Editing a nanobody against a NifU C-terminal domain protein

The starting design was a 121-residue nanobody (VHH), modelled on a mostly helical surface of the NIF system FeS cluster assembly NifU C-terminal domain-containing protein from Candidatus Parcubacteria bacterium.

Target sequence: MAKDKLDKILDQIRPALERDGGNLELVKYDKKQGIVEVHFQGACAHCPLADVTLKNLIEAEITSQMPEVKEVRAV

Starting design: QVQLVESGGGLVQAGGSLRLSCAASGYTSHIAVVGWFRQAPGKEREGVAAMITRNDQRLYADSVKGRFTISRDKGKNTVYLQMDSLKPEDTATYYCAAILSIGGIYEGWQWGQGTQVTVSS

Modelled complex:
């Protein structure tokens, strides 16, 4: 199922975030719009660039494996 | 393990320029993100610029947009930070950092040892 595939993709990324005490969770997947919402915390509380970089990395990985996903949003 | 070695730091007058280099060795084909962070005394480490290697997407902190440029030389496994119009507030230790993807699993940030940049008034 698409949710199961999405969960497996997130598992490729989750260790990078959890090593420093962070997390990565799927919040919502809107199949009709192709929008995935994730929540994550990185190691740096005041590092907006690190957060944006991680969001874009997550988006690149998801869209490469699930072309029907058009956008990933950090919530 | 990837090894990241920064160079090019130094003392420069406000308004001047420096170019930092980050030489990467070991596991360089596994680098998924490379970037620059900085830390001034008494402050938290902050991101400065980053590049996602799959699509060459480049990202900058608002405080350095228009003044700093991240780039790379693919053939030499070297990443650069061109720093123009430097301000005293840019004084910090600058670190090269990378995220690896090994066997399809992403690792956390790997860090260099840092290079000092001091901008005098």
């Amino acid at each position: 199922m698409a949710k199961d595939k999405l969960d497996k993709i997130l598992d490729q990324i989750r260790p990078a975030l959890e090593r420093d005490g962070g997390n990565l969770e799927l919040v919502k997947y809107d199949k009709k719009q192709g929008i995935v919402e994730v929540h994550f915390q990185g190691a740096c509380a005041h590092c907006p660039l690190a957060d944006v970089t991680l969001k874009n990395l997550i988006e690149a990985e998801i869209t490469s494996q699930m072309p029907e996903v058009k956008e990933v949003r950090a919530v | 393990q990837v090894q990241l070695v920064e160079s090019g730091g130094g003392l420069v007058q406000a308004g001047g320029s420096l170019r930092l280099s980050c030489a990467a060795s070991g596991y360089t084909s596994h680098i998924a993100v490379v970037g620059w962070f900085r830390q001034a005394p008494g402050k938290e480490r902050e991101g400065v610029a980053a590049m996602i290697t799959r699509n060459d997407q480049r990202l900058y902190a608002d405080s350095v947009k228009g003044r700093f440029t991240i780039s790379r030389d693919k053939g030499k496994n070297t990443v650069y930070l061109q720093m123009d119009s430097l301000k005293p507030e840019d004084t910090a230790t600058y670190y090269c950092a990378a995220i690896l993807s090994i066997g399809g699993i992403y690792e956390g940030w790997q860090w260099g040892q840092g290079t000092q940049v001091t901008v005098s008034s």

Binder Y106, in CDR3, lay against target Q12, I13, L57 and E61, hydrogen-bonding to E61 and, backbone to backbone, to Q12. Binder V33, A50, I52, Q57, L59 and I99 covered target V52, T53, N56 and L57, while binder R54 formed a salt bridge with target E61. From the framework, F37 touched target A50 and E44 hydrogen-bonded to target H46.

All structures were generated by a model, and effects on binding were predicted from them rather than measured. Numbering is sequential along each chain, not an antibody scheme, and residues are the binder's unless marked as the target's.

1. V33→A, Q57→E and Y106→L ranked far lower than the starting design, which stayed the running best. The model could not place the variant reliably. Alanine offers less surface to target T53 and L57, and leucine cannot make tyrosine's side-chain hydrogen bond to target E61, so several losses may have combined.

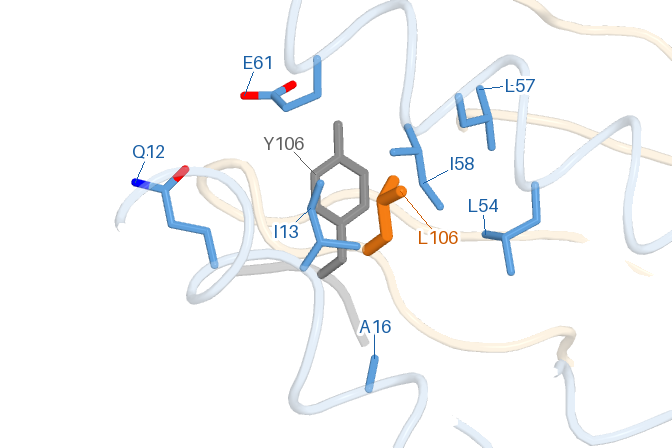
Y106→L near target Q12, I13, L57 and E61, with the old side chain gray, the new one orange and target residues blue. Only one of the repeated predictions is pictured each time, with dashes for its possible hydrogen bonds; the description keeps to bonds found in a majority of the models.

2. R54→L, L59→V and G104→P left predicted affinity about level with the running best and were not kept. L54 traded the salt bridge for contact with target A60, V59 touched target L49 and V52, and P104 kept the backbone bond to target Q12. A new salt bridge from E107 to target R19 may have offset the losses, which included Q57's hydrogen bond to target N56.

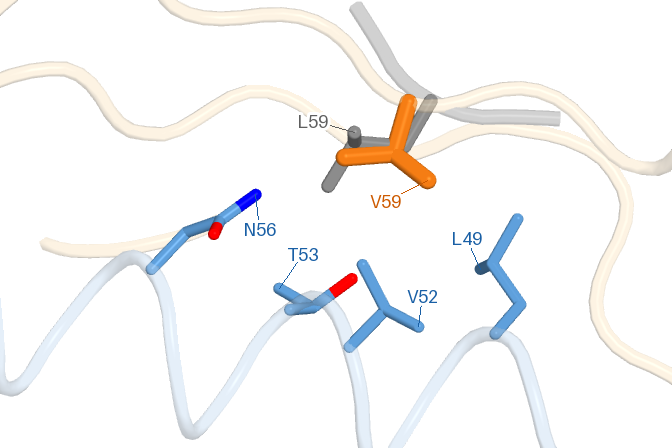
L59→V beside target L49, V52, T53 and N56.

3. With L59→K, Y106→F and G108→R, the design was far less likely to bind, by the model, than the running best. No dependable pose emerged. Possible costs were a charge where leucine had covered target V52 and T53, the missing tyrosine hydroxyl, and an arginine near positively charged target R19.

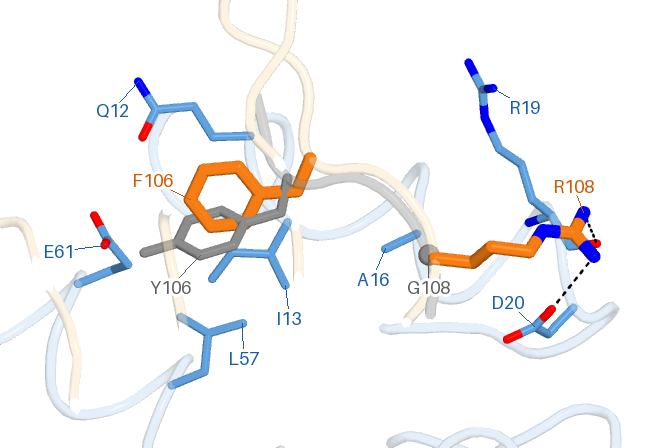
Y106→F and G108→R with target I13, R19, D20 and E61.

4. Y106→W, E107→W and W109→Q heavily underperformed the running best in silico. The binder's position was too uncertain to read contacts. E107 and W109 had only grazed target A16 and R19, respectively, which makes the closely engaged Y106 the likelier source of the drop.

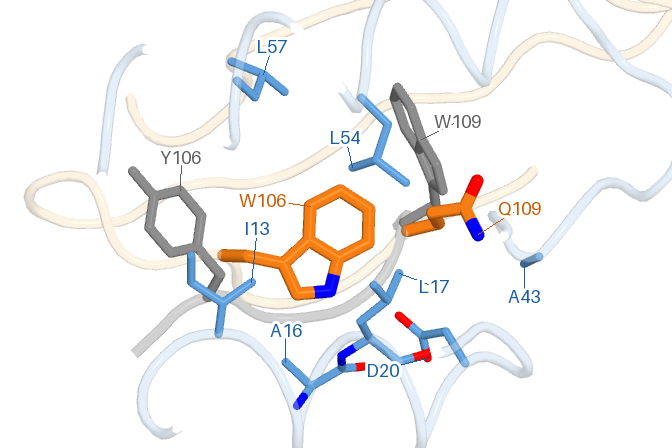
Y106→W and W109→Q with target I13, A16, D20 and L57.

5. S29→D, E107→Y and Q110→Y ranked higher and were carried forward as the new running best. E107 had only brushed target A16, and Q110 had lacked a stable partner. Now Y107 rested on target P15 and Y110 on target R19, while I99 gained contact with target A16. Aromatic rings suit both proline's ring and arginine's flat end, so the tyrosines plausibly helped. Position 29 stayed outside the interface.

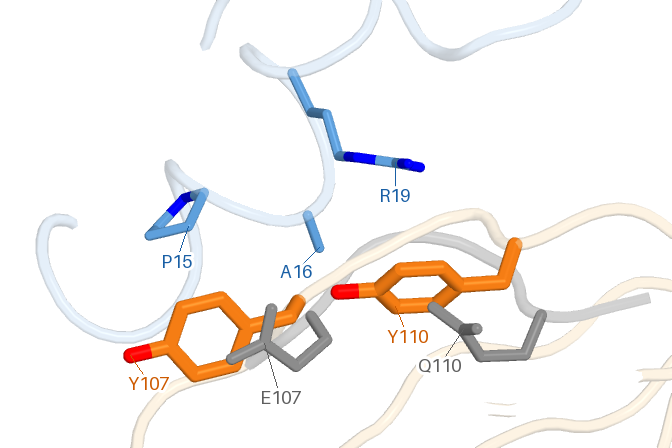
E107→Y and Q110→Y beside target P15, A16 and R19.

6. After R54→E, Y107→W and Y110→R, predicted affinity was far lower than for the running best. The model found no convincing arrangement. Repulsion is one possible cause: position 54, previously against target A60, became acidic near target E61, and arginine replaced the ring that had lain on target R19.

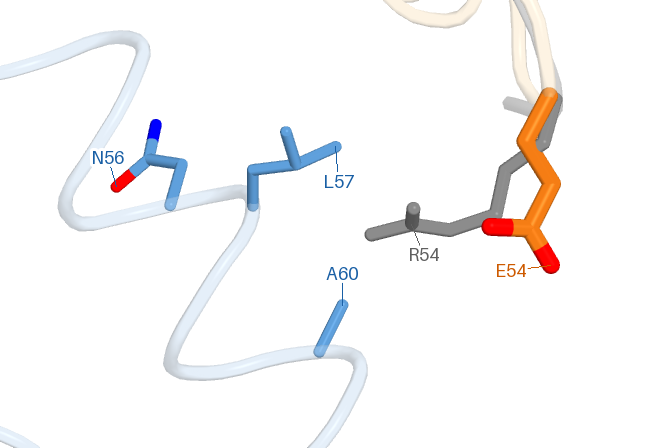
R54→E near target N56, L57 and A60, with the variant laid onto the earlier design's pose.

7. I99→M, G108→M and Y110→M ranked far below the running best. Positions 99 and 110 gave up their packing against target A16 and R19, and M108, like the glycine before it, only skimmed the surface. V33, F37 and I105 also lost contacts. The flexible methionines apparently could not reproduce the fit of the residues they replaced.

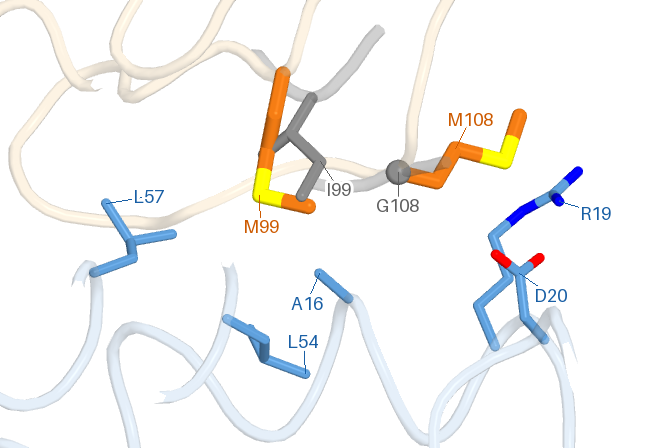
G108→M and I99→M with target A16, R19, D20 and L57.

8. The variant with I99→H, Y106→W and G108→D underperformed the running best by a wide margin in silico. W106 kept a hydrogen bond to target E61 and reached target L54 and I58, but the backbone bond to target A16 disappeared, as did position 99's packing there. D108 formed a salt bridge with target R19 yet sat near the like charge of target D20. F37 left target C47 and A50, suggesting that local gains came at the expense of the wider fit.

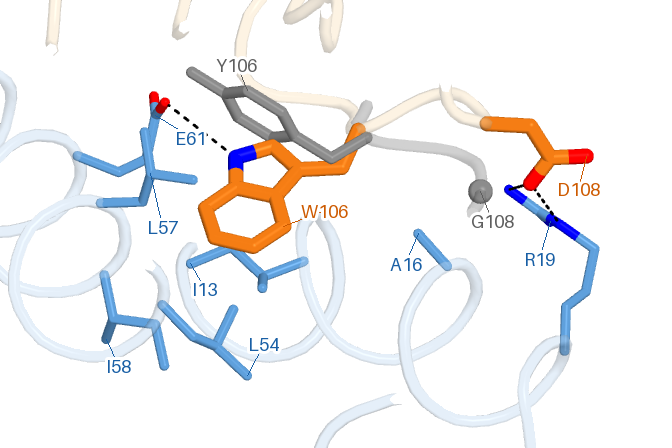
Y106→W and G108→D with target I13, R19, L54, I58 and E61.

9. I105→L, Y106→F and G108→T ranked lower than the running best. F106 retained the ring's packing but lost the hydrogen bonds to target E61 and A16, and L105 no longer sat snugly on target Q12 and P15. T108 gained a hydrogen bond to target D20, evidently too little to compensate as I99, Y107 and W109 also lost contacts.

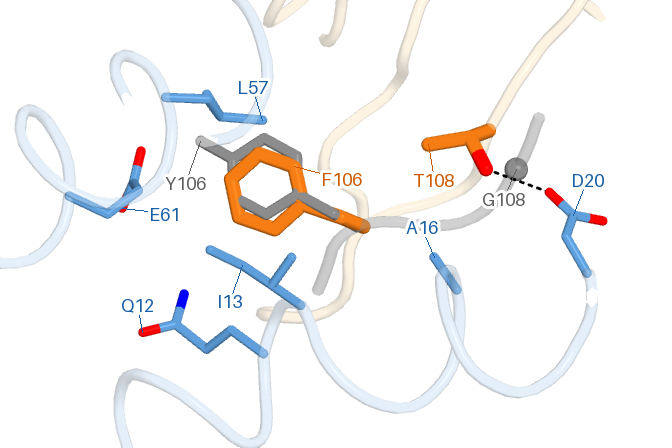
Y106→F and G108→T with target Q12, I13, D20 and E61.

10. I105→V, Y106→S and W109→R made binding far less likely, by the model, than for the running best. Without a trustworthy pose, only the old contacts offered clues. Serine is too small to span target I13, L57 and E61, and arginine brought positive charge to a position that had bonded to target R19.

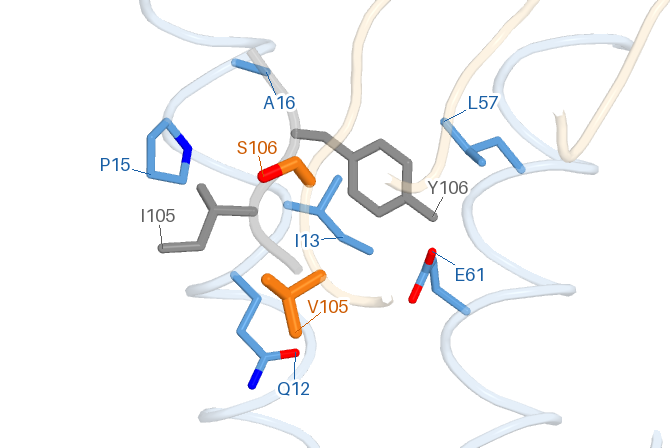
Y106→S and I105→V with target Q12, I13, P15 and L57.

11. For V33→Y, L59→Q and G108→K, predicted affinity fell far below that of the running best. The complex could not be modelled with confidence. Tyrosine may have crowded valine's place against target T53 and L57, glutamine made the contact with target V52 more polar, and lysine may have been repelled by target R19.

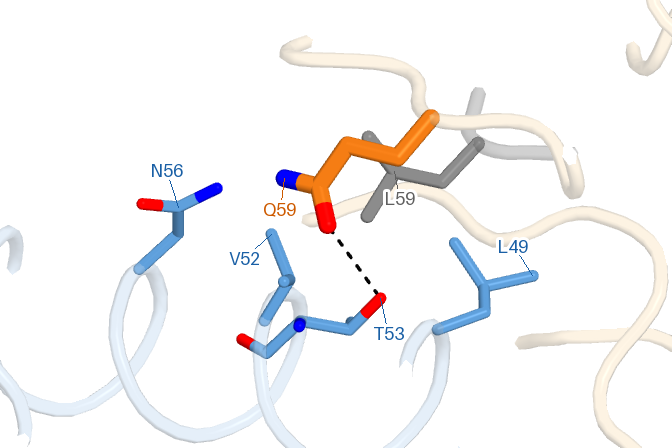
L59→Q beside target L49, V52, T53 and N56.

12. H30→S, V34→A and S101→L outperformed the running best in silico and were carried forward alongside the round 5 edits. None of these positions held a consistent target contact before or after, so the contacts do not explain the gain. An effect on the shape of the binder's loops is possible.

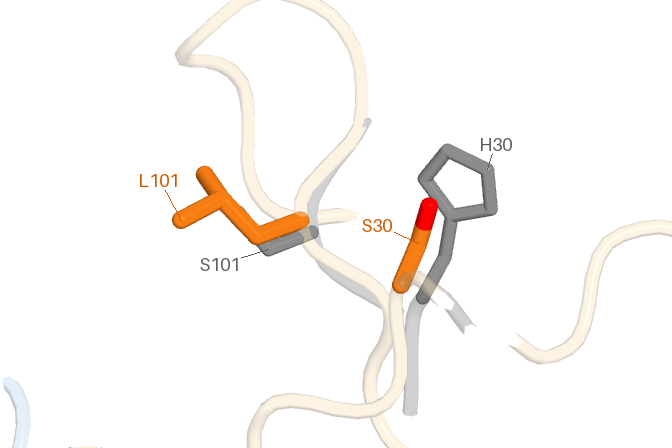
H30→S and S101→L, with no target residue close enough to be drawn.

13. L59→F, Y106→D and Y107→D ranked far lower than the new running best. F59 added contact with target N56, but the aspartates made only backbone hydrogen bonds to target R19. The tyrosines' packing against target I13, P15, L57 and E61 was gone, consistent with short, charged side chains being poor cover for a largely nonpolar patch.

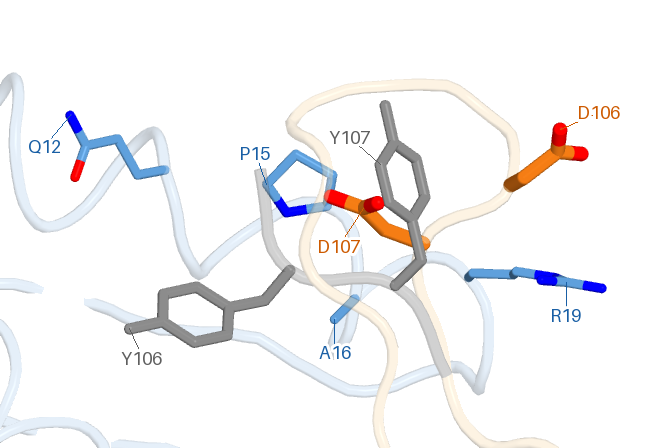
Y106→D and Y107→D near target Q12, P15, A16 and R19, with the old binder laid onto the new pose.

14. With I99→L, Y106→N and Y107→W, the design greatly underperformed the running best in silico. N106 held none of tyrosine's contacts, and L99 only brushed target A16. W107 moved from target P15 to target Q12 and made a backbone bond to target R19, which apparently could not replace the anchoring at position 106.

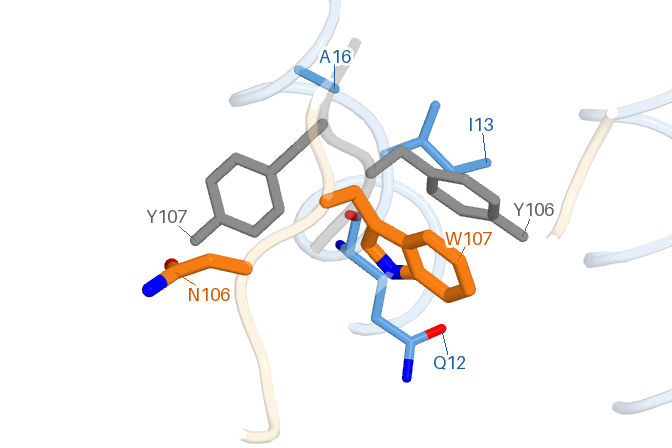
Y106→N and Y107→W near target Q12, I13 and A16, with the old binder laid onto the new pose.

15. L101→N, Y107→E and Y110→Q gave a far lower predicted affinity than the running best. Returning positions 107 and 110 to their starting residues removed the packing against target P15 and R19, and I99 lost target A16. This supported the reading of round 5, although N101, still without a target partner, may have contributed indirectly.

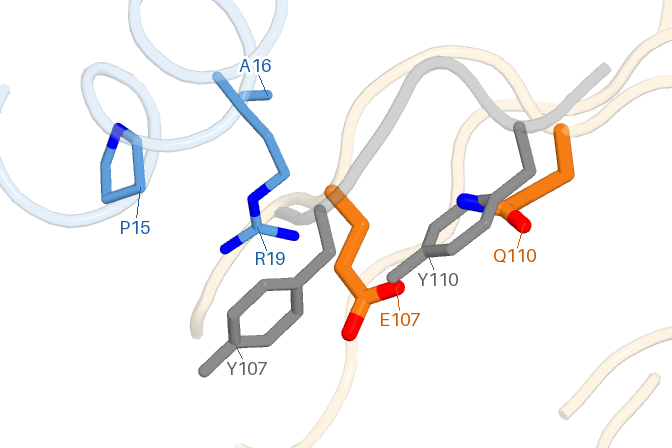
Y107→E and Y110→Q beside target P15, A16 and R19.

16. R54→I, Y107→L and Y110→Q left the design less likely to bind, by the model, than the running best. Isoleucine could not keep arginine's salt bridge to target E61 or its hydrogen bond to the backbone of target A60. L107 and Q110 lost the packing against target P15 and R19. New contacts from A32, I99 and L101 may have softened the fall.

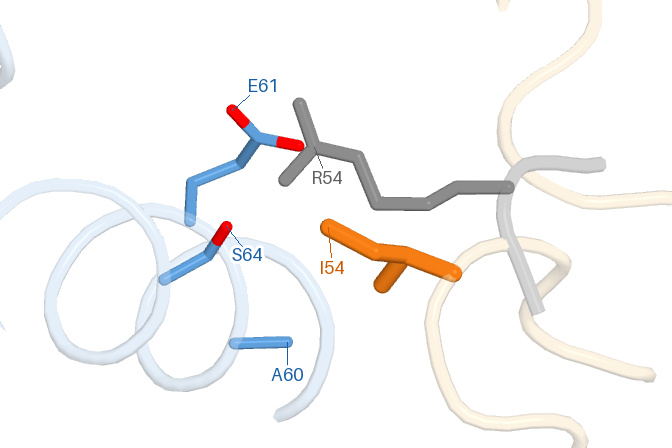
R54→I beside target A60, E61 and S64.

17. I52→L, L59→G and Y106→Q ranked far beneath the running best. The model settled on no reliable pose. The edits reshaped the side chain against target T53, N56 and L57, removed the one covering target V52 and took away the ring at position 106, probably weakening the CDR2 and CDR3 contacts together.

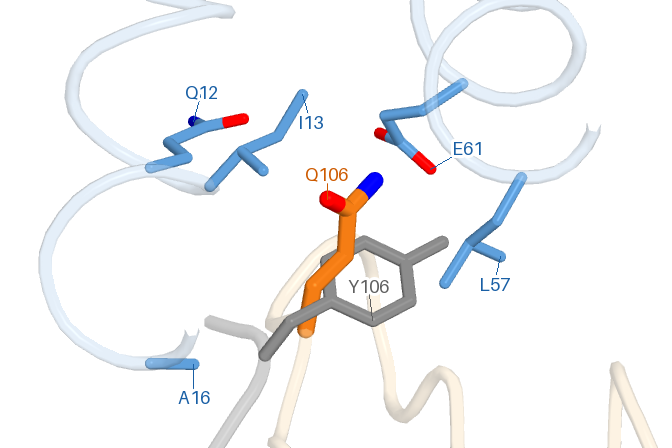
Y106→Q with target Q12, I13, A16, L57 and E61.

18. R54→K, L59→S and Y110→G sharply underperformed the running best in silico. K54 kept the salt bridge to target E61 and hydrogen-bonded to target S64, while S59 bonded to target N56. These polar gains seemingly did not repay the packing lost against target V52, T53 and R19, or F37's departure from target C47 and A50.

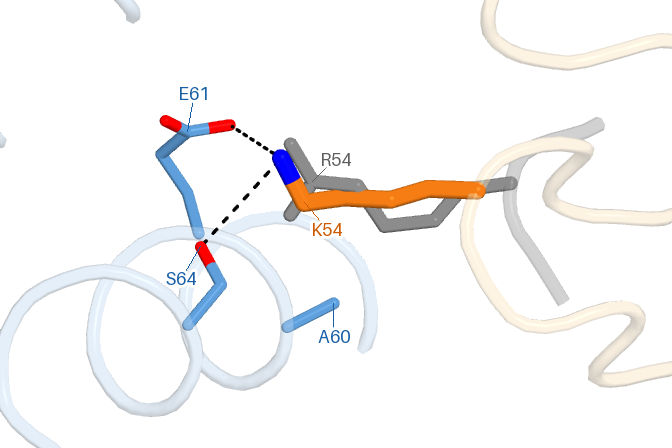
R54→K beside target A60, E61 and S64.

19. With V33→A, A50→S and L59→A, predicted affinity was lower than for the running best. S50 kept alanine's contact with target T53, added a hydrogen bond to it and reached target L49. However, A33 and A59 hardly met the surface, suggesting that they were too short to cover target L57 and V52 as valine and leucine had.

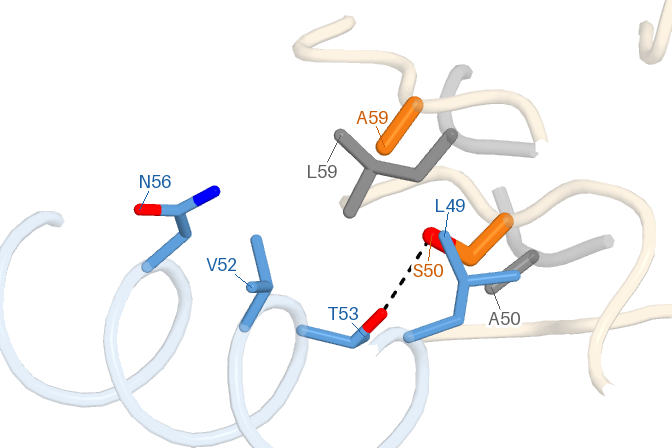
A50→S and L59→A beside target L49, V52, T53 and N56.

The overall best was the round 12 design, carrying S29→D, H30→S, V34→A, S101→L, E107→Y and Q110→Y. It ranked far higher than the start, and its interface was predicted with confidence.

Final design: QVQLVESGGGLVQAGGSLRLSCAASGYTDSIAVAGWFRQAPGKEREGVAAMITRNDQRLYADSVKGRFTISRDKGKNTVYLQMDSLKPEDTATYYCAAILLIGGIYYGWYWGQGTQVTVSS

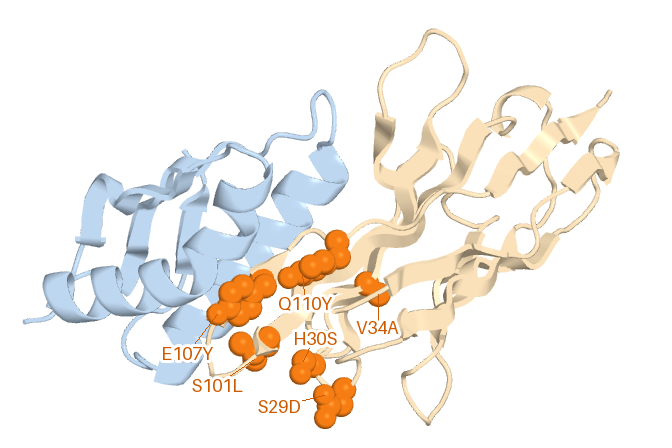
The whole final complex, with the target pale blue, the binder pale orange and side chains that differ from the start as orange spheres.

Every round combined edits, so what this target wants at any single position is an inference. The predictions favored an aromatic CDR3, with Y106 lying across target I13, L57 and E61 and hydrogen-bonding to that glutamate, Y107 on target P15 and Y110 on target R19. Every variant that replaced one of these tyrosines ranked lower, even when the replacement was another aromatic residue.

Around them, the predictions favored medium-sized nonpolar side chains: V33, I52 and L59 over target V52, T53 and L57, and I99 on target A16. In the best design, F37 also lay against target C44, C47 and A50, and R54 paired with target E61, though one variant gave up that salt bridge at no net cost. S30, A34 and L101 were favored as a group, for reasons the contacts did not reveal.

The predictions disfavored variants that enlarged G108, put like charges near target R19, D20 or E61, or traded broad nonpolar packing for scattered hydrogen bonds.